The chemical problem at this site was how to cover a mostly helical surface on which aromatic and aliphatic side chains lay among asparagines and acidic residues. Burying hydrophobic groups is favorable, but every amide or carboxylate buried along with them loses water and needs a new partner. The target was a DUF935 family protein from Enterobacterales, possibly a single domain of it, and the binder was a 94-residue minibinder.

Target sequence: MNYEREINQIVTQGASRQALFALVRDMVDALGRDGGALAFNVLNNALERDMSADAEDVVYDVLDALSGQCNRMCWIGSGDYHLSPQAA

Starting binder: MLSEEARRELEELVEEIVEAARERGLSEEQLREMVDFFYKFGEKAYERGLFEALKRALRSVISALREEEGLTPAELISLAKYIVHRALYDARRA

Predicted starting complex, target first:
């Protein structure tokens, strides 16, 4: 599975919330912490490109879920797969 | 267009970021990448009336560069960009 390509396709094609959350959850299930870090980096890089306001909102919702910046019930994994000052 | 004062403020913050980033081992190419990013989004933020949010974000980047342990130079660049992107996104929605 080429996760980076799959993420970029979803973001480009209208950023289905269900599809993006499902893919990123699969990444974390398959790769653990490395999957979360990869998803975060790919989504973060996507923000440098043009995208619709709706796609941007979905991307940030997933980034929030990865980094624990949302209700715990919305977390992906442990909610700490981000480049956080809390990593120590 | 940045006003003279806003330009000076942005330059001062970017210079402080570069100094902190050099201490973390970022290469000259990586520093140029960050500087280009900050000026691009600084100008965009100013044009959109979000310059105060940008300045706060850049101060957070300085703090992250000085305080984060265990991050590689590439990870620090990603974090710095995220801090700016997130701050402008939050400010736009406020």

Everything said here about structures and binding came from computational prediction, and none of it was measured. In the starting model, binder helix 4 ran across target F40, N44, L47 and Y60 and presented basic side chains to target E48, E56, D57 and D64, while F37 reached target E48 from binder helix 2. Each candidate was made from, and compared with, the parent sequence, meaning the best design at that point.

## Candidate 1: A74I

Carrying A74I, the binder was predicted to interact more strongly with the target than the parent sequence did. Binder A74, in helix 4, had made no steady contact, whereas the longer, branched isoleucine rested against target N41.

The pose also shifted. Binder F41 met target E48, and binder E75 reached target A37 and formed a salt bridge with target R33. The backbone hydrogen bond between binder S78 and target N44 disappeared, as did the salt bridge from binder R93 to target D57. The gain may therefore have reflected the new seating as well as the added packing. A74I was carried forward.

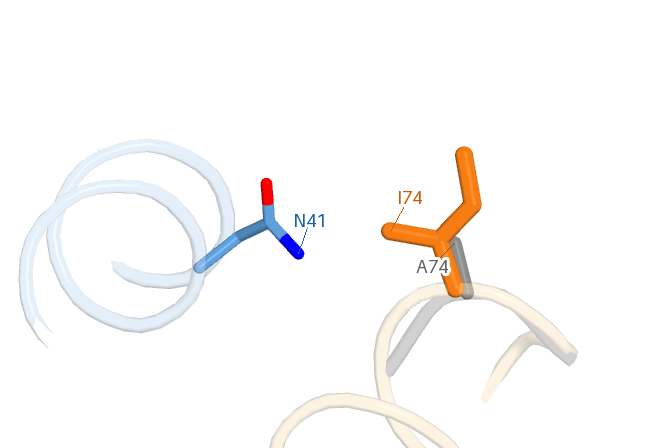
A74I beside target N41, with the old binder laid onto the new pose, the old side chain in gray, the new one in orange and the target residue in blue. In every panel, a dashed line is a polar contact in that particular model; the text goes by what most predictions agree on, which may be fewer bonds.

## Candidate 2: K81Y

For K81Y, the prediction was a far looser binder than the parent sequence. Binder K81, in helix 4, had hydrogen-bonded to target N45 and formed a salt bridge with target E48. With tyrosine, the binder could not be placed reliably. A rigid, neutral ring was probably a poor replacement for a slender chain reaching between polar groups. Lysine stayed.

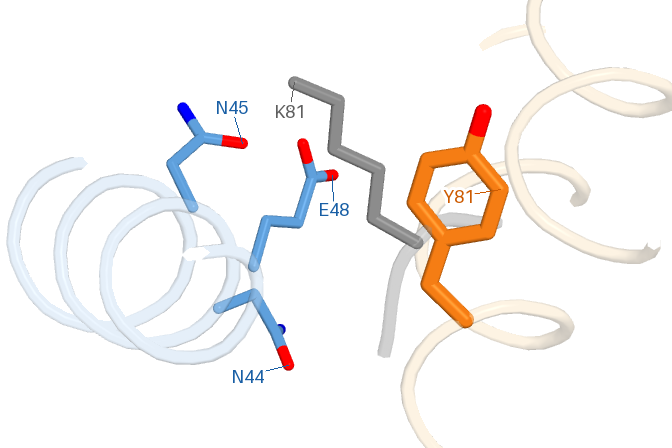
K81Y with target N44, N45 and E48.

## Candidate 3: K81S

The K81S mutant was expected to bind far less avidly than the parent sequence, and it yielded no trustworthy complex. Serine can hydrogen-bond, but it was presumably too short to reach target N45 and E48 as lysine had. Excess bulk alone thus seemed unlikely to explain this position's sensitivity, and the substitution was dropped.

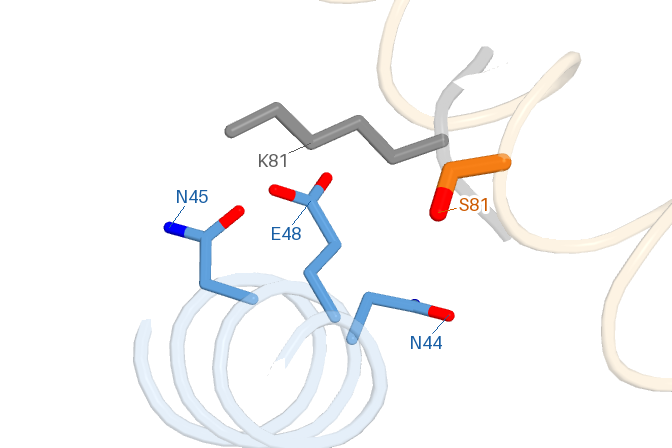
K81S with target N44, N45 and E48.

## Candidate 4: I83L

With I83L, the modelled interaction roughly matched that of the parent sequence. Although binder position 83 lay in helix 4, neither isoleucine nor leucine made steady contact with the target. Exchanging these hydrophobic isomers apparently changed little at the interface, and I83 was retained.

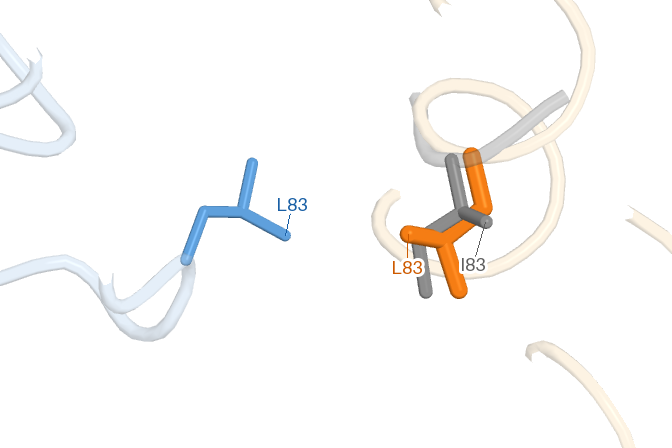
Binder substitution I83L, shown with the target's own L83.

## Candidate 5: H85V

H85V came out as likely to bind far more loosely than the parent sequence. Binder H85, in helix 4, had nestled against target N44, L47 and E48, hydrogen-bonded to the backbone of N44 and shared a backbone hydrogen bond with target Y60. The valine variant had no dependable pose and was discarded. Histidine offers a flat packing surface together with polar nitrogens, a combination that plausibly suited this mixed patch.

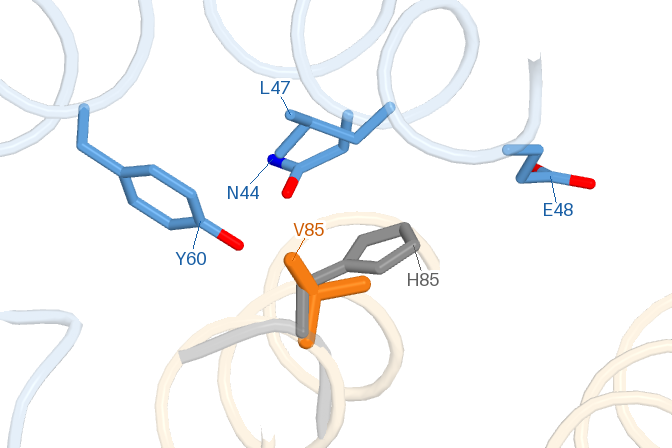
H85V laid onto the earlier design's pose, with target N44, L47, E48 and Y60.

## Candidate 6: F37L/E75S/Y82R/Y89R

The F37L/E75S/Y82R/Y89R mutant was predicted to bind much less avidly than the parent sequence. In the parent, binder F37 had leaned on target E48, and binder E75 had paired with target R33 while touching target A37 and Y81. Binder Y82 had covered target F40, L63 and L83, and binder Y89 had engaged target E56, D57 and Y60.

No convincing arrangement emerged for the mutant. Losing so much aromatic surface may have mattered, but no single substitution could be blamed from this result. The set was rejected.

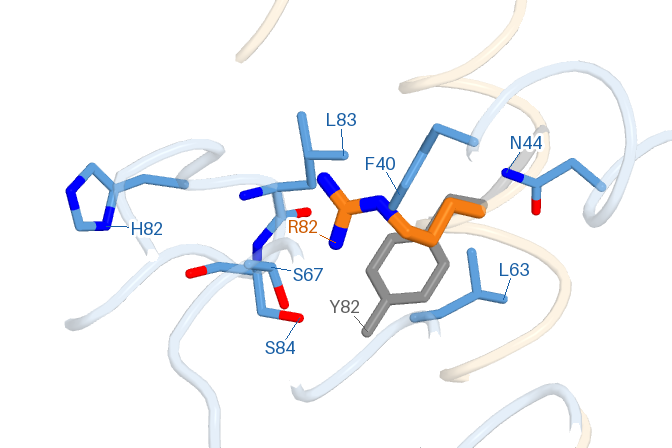
Y82R in the variant laid onto the earlier design's pose, with target F40, N44, L63, S67, H82, L83 and S84.

## Candidate 7: F37M

Carrying F37M, the binder had a far weaker computed interaction than the parent sequence. The phenylalanine on binder helix 2 had lain against target E48, and with methionine the docking became uncertain. That contact hardly explained so large a loss, though the rigid ring might also have braced the binder's own helices. F37 stayed.

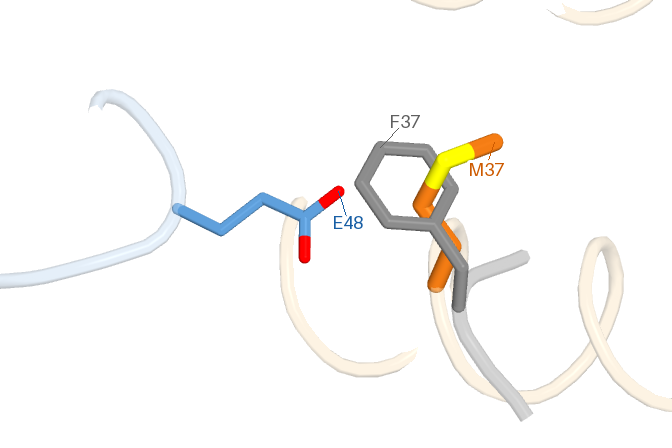
F37M beside target E48.

## Candidate 8: Y89R

For Y89R, the prediction was a far tighter binder than the parent sequence. Binder Y89, in helix 4, had rested on target E56 and Y60 and hydrogen-bonded to target D57. Arginine kept the packing against Y60 and made a salt bridge with D57, probably a better match for an aromatic ring flanked by acids.

Elsewhere, binder S78 regained its backbone hydrogen bond with target N44. Binder Y82 left target L83, hydrogen-bonded to target S67 and touched target Q69, while binder R86 lost its packing against target Y60. Y89R was carried forward. It had also been part of candidate 6, which showed how a poor combination could conceal a useful substitution.

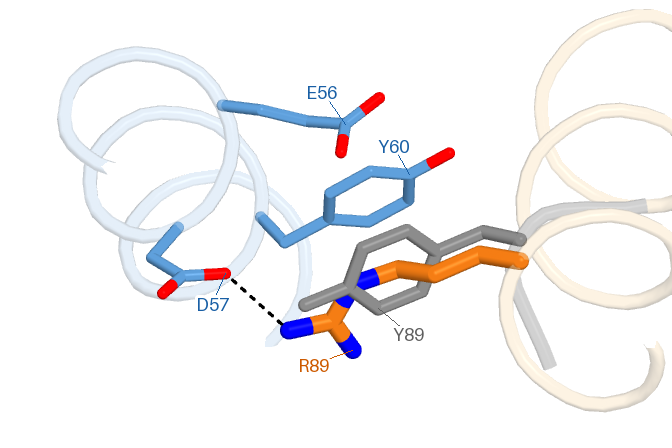
Y89R with target E56, D57 and Y60.

## Candidate 9: S78Q

The S78Q mutant was expected to bind far less avidly than the parent sequence. Binder S78, in helix 4, had sat against target F40 and N41, with a hydrogen bond to N41 and a backbone hydrogen bond to target N44. Glutamine kept the latter and added hydrogen bonds to target N44 and N45, but the pose moved.

Binder L71 now met target L83 and S84, and binder R89 paired with target D64. In exchange, binder F41, G70 and I74 lost contacts with target E48, R33 and N41, respectively. The longer side chain probably did not fit where the helices approached closely, whatever hydrogen bonds it offered. It was not kept.

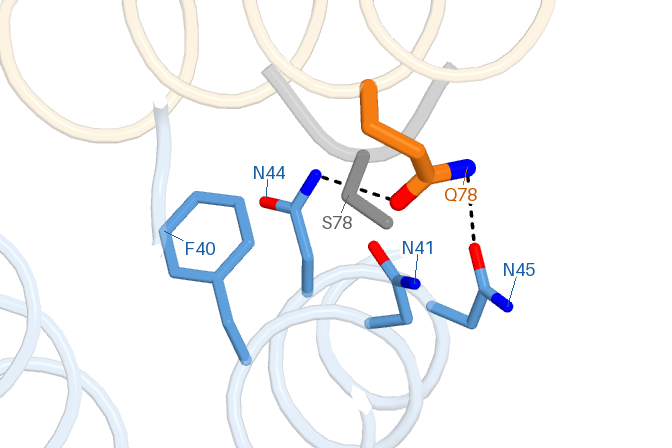
S78Q with target F40, N41, N44 and N45.

## Candidate 10: K40R

With K40R, the modelled interaction was weaker than that of the parent sequence. Binder K40, in helix 2, had hydrogen-bonded to the backbone of target E48, and arginine instead formed a salt bridge with that residue's side chain. The exchange looked reasonable on paper, and the contacts did not explain the loss. The parent sequence was unchanged.

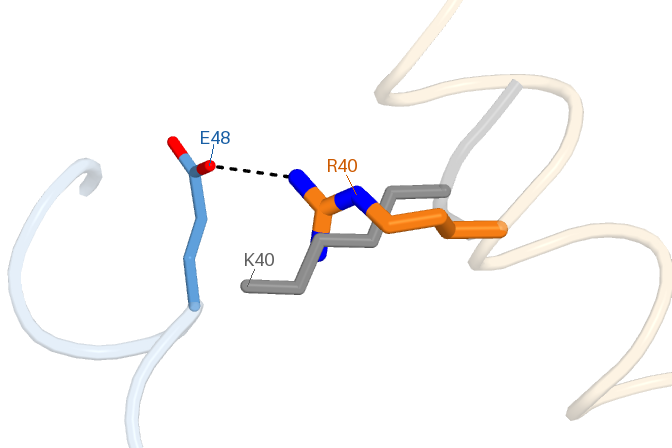
K40R beside target E48.

## Candidate 11: R92Y

R92Y was predicted to leave binding about on par with the parent sequence. Binder R92, near the end of helix 4, had formed a salt bridge with target E56, whereas tyrosine found no lasting partner. Ion pairs at an interface rim compete with water and often contribute little, which may have applied here. R92 was retained.

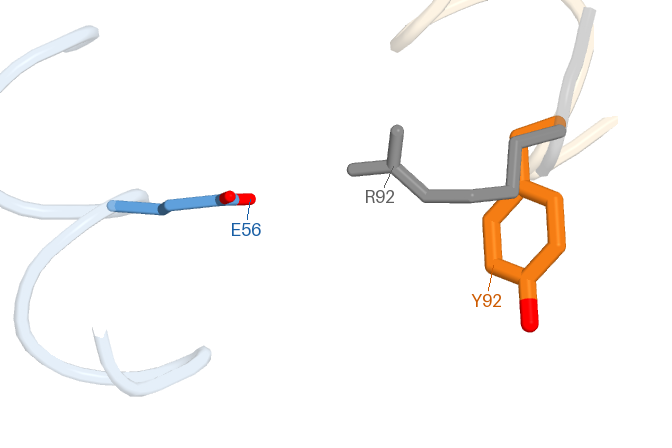
R92Y beside target E56.

## Candidate 12: K81A

The K81A mutant was computed to bind far less avidly than the parent sequence. In this parent, binder K81 lay along target N44 and E48, hydrogen-bonded to target N45 and paired with the E48 carboxylate. Alanine removed the amine and most of the aliphatic chain, either of which could have mattered, and no reliable pose remained. It was rejected.

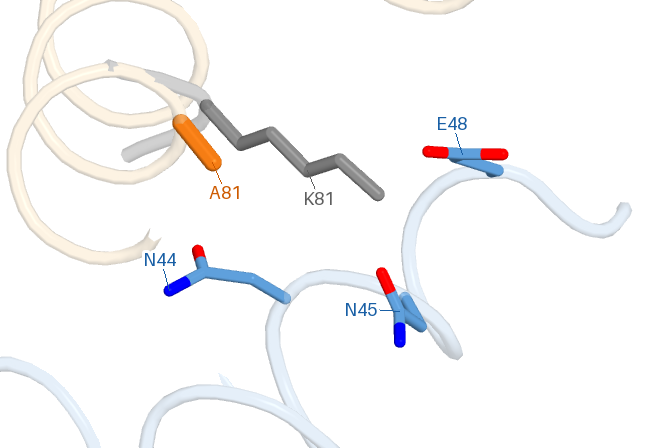
K81A with target N44, N45 and E48.

## Candidate 13: K81R

Carrying K81R, the binder had a far weaker predicted interaction than the parent sequence, and its position on the target was unresolved. Arginine preserved the positive charge, so charge alone was evidently insufficient. Taken with tyrosine, serine and alanine, this suggested that the space by target N44, N45 and E48 suited lysine's particular reach and compact tip. K81 stayed.

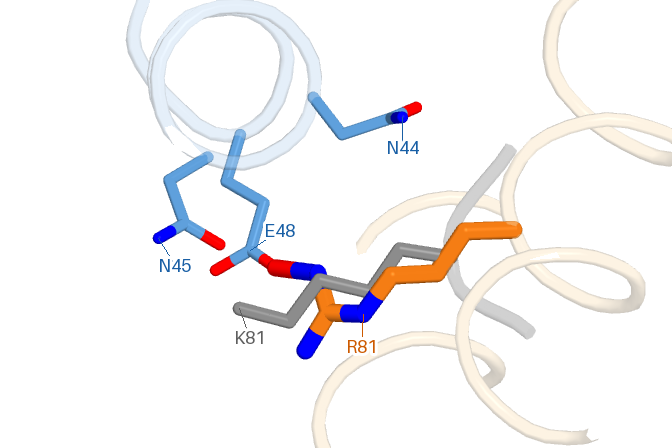
K81R with target N44, N45 and E48.

## Candidate 14: R93E

For R93E, predicted binding was about level with the parent sequence. Binder R93, at the end of helix 4, had a salt bridge with target D57 again in this parent, while glutamate made no steady contact. Tolerance of a charge reversal near an acidic patch suggested that this side chain could turn toward solvent. The substitution was not adopted.

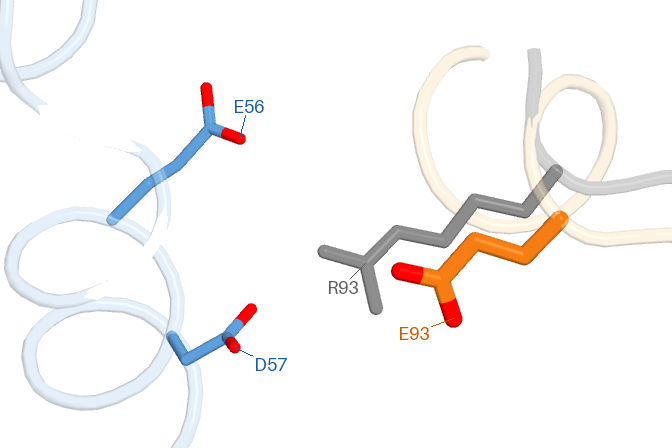
R93E with target E56 and D57.

## Candidate 15: Y82S

The Y82S mutant was expected to bind much less avidly than the parent sequence. Binder Y82, in helix 4, had pressed against target F40, L63 and Q69 and hydrogen-bonded to target D64 and S67. The serine variant gave no credible complex and was dropped. Serine retained a hydroxyl, but without the ring it probably could neither cover the hydrophobic patch nor reach its polar rim.

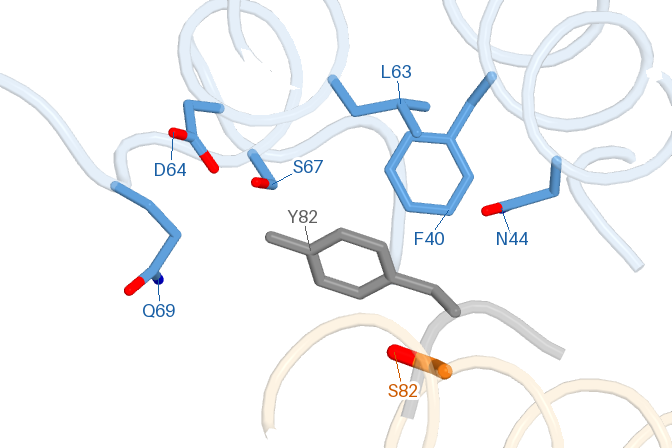
Y82S with target F40, N44, L63, D64, S67 and Q69.

## Candidate 16: H85L

With H85L, the computed interaction was far weaker than that of the parent sequence. Binder H85 had fitted among target N44, L47, E48 and Y60, and the leucine variant could not be docked with confidence. Leucine was larger than valine yet also failed, suggesting that aliphatic bulk could not replace the flat imidazole and its hydrogen bond to the target N44 backbone. Histidine stayed.

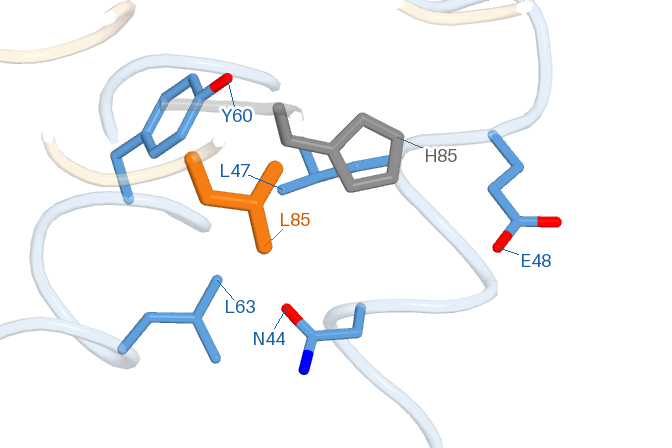
H85L with target N44, L47, E48, Y60 and L63.

## Candidate 17: K40R/F41M/E68V/S78G

For K40R/F41M/E68V/S78G, the prediction was a tighter binder than the parent sequence. On binder helix 2, R40 replaced a hydrogen bond to the backbone of target E48 with a salt bridge, and M41 gave up phenylalanine's contact with E48. In a binder loop, E68 had only grazed target L83 and S84, and valine made no steady contact. Binder G78 lost serine's packing against target F40 and N41 but made backbone hydrogen bonds with target N41 and N44.

Elsewhere, binder K44 hydrogen-bonded to the target E48 backbone, binder I74 traded packing for a backbone hydrogen bond with target N41, and binder R93 paired with target E56. Binder E75 lost contact with target A37, and binder K81 lost its salt bridge with target E48.

Glycine may have allowed a closer approach, consistent with the glutamine result, but no variant isolated its effect. All four substitutions were carried forward, including K40R, which had been unfavorable alone.

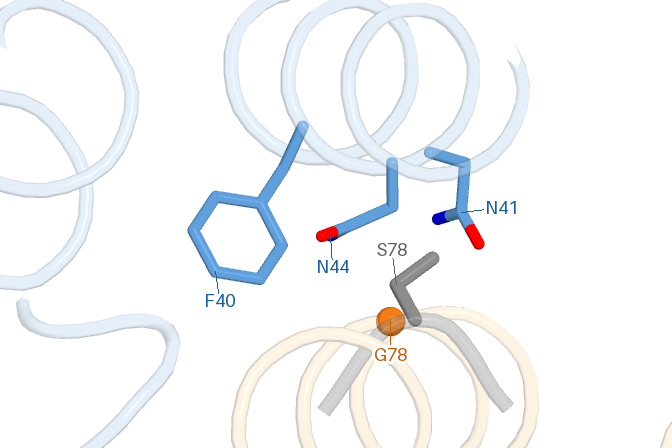
S78G with target F40, N41 and N44.

## Candidate 18: E75V

The E75V mutant was predicted to bind less avidly than the parent sequence. Binder E75, in helix 4, had formed a salt bridge with target R33, whereas valine touched target A37. Binder Y82 gained a hydrogen bond to target S67, binder H85 exchanged packing against target N44 for target Y60, and binder K44 lost its bond to the target E48 backbone. The small hydrophobic contact apparently did not repay the lost ion pair, and E75 was retained.

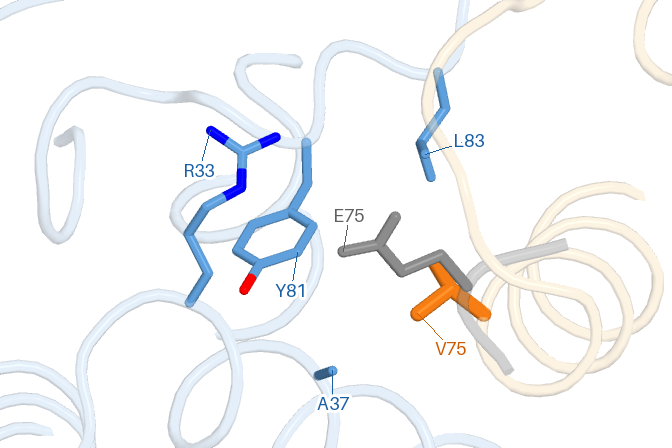
E75V with target R33, A37, Y81 and L83.

## What the predictions favored

The best design was candidate 17, which differed from the start by K40R/F41M/E68V/A74I/S78G/Y89R. It was predicted to bind far better than the starting binder, with a confidently modelled interface.

Final binder: MLSEEARRELEELVEEIVEAARERGLSEEQLREMVDFFYRMGEKAYERGLFEALKRALRSVISALREVEGLTPIELIGLAKYIVHRALRDARRA

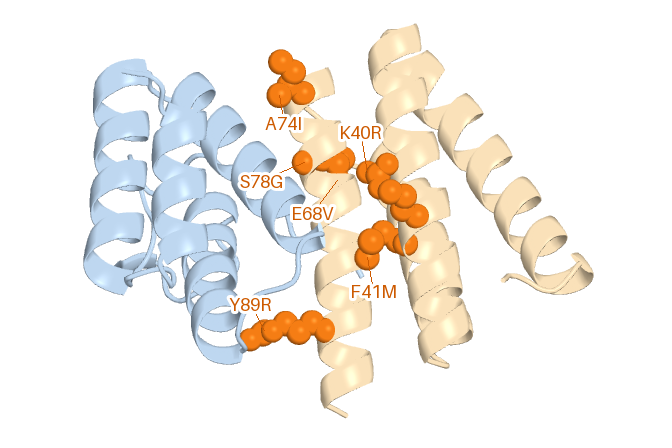
The whole final complex, with the target in pale blue, the binder in pale orange and side chains that differ from the start as orange spheres.

The predictions favored an interface carried by binder helix 4, with side chains that combined packing and polar bonding. At its center were lysine at 81 against target N44 and N45, tyrosine at 82 over target F40 and L63, and histidine at 85 by target N44 and L47. Arginine at binder position 89 suited target D57 and Y60, isoleucine was preferred to alanine at 74, and glutamate at 75 complemented target R33. Binder position 78 appeared to need a small residue, and helix 2 contributed best with phenylalanine at 37.

The changes to avoid were replacing binder K81, even with arginine, making H85 aliphatic, removing the rings of F37 or Y82, crowding position 78, and trading the E75 salt bridge for a small hydrophobic contact. Binder positions 83, 92 and 93 each tolerated the substitution tried, so the salt bridges at the helix tip appeared to matter much less than the fit of the central side chains.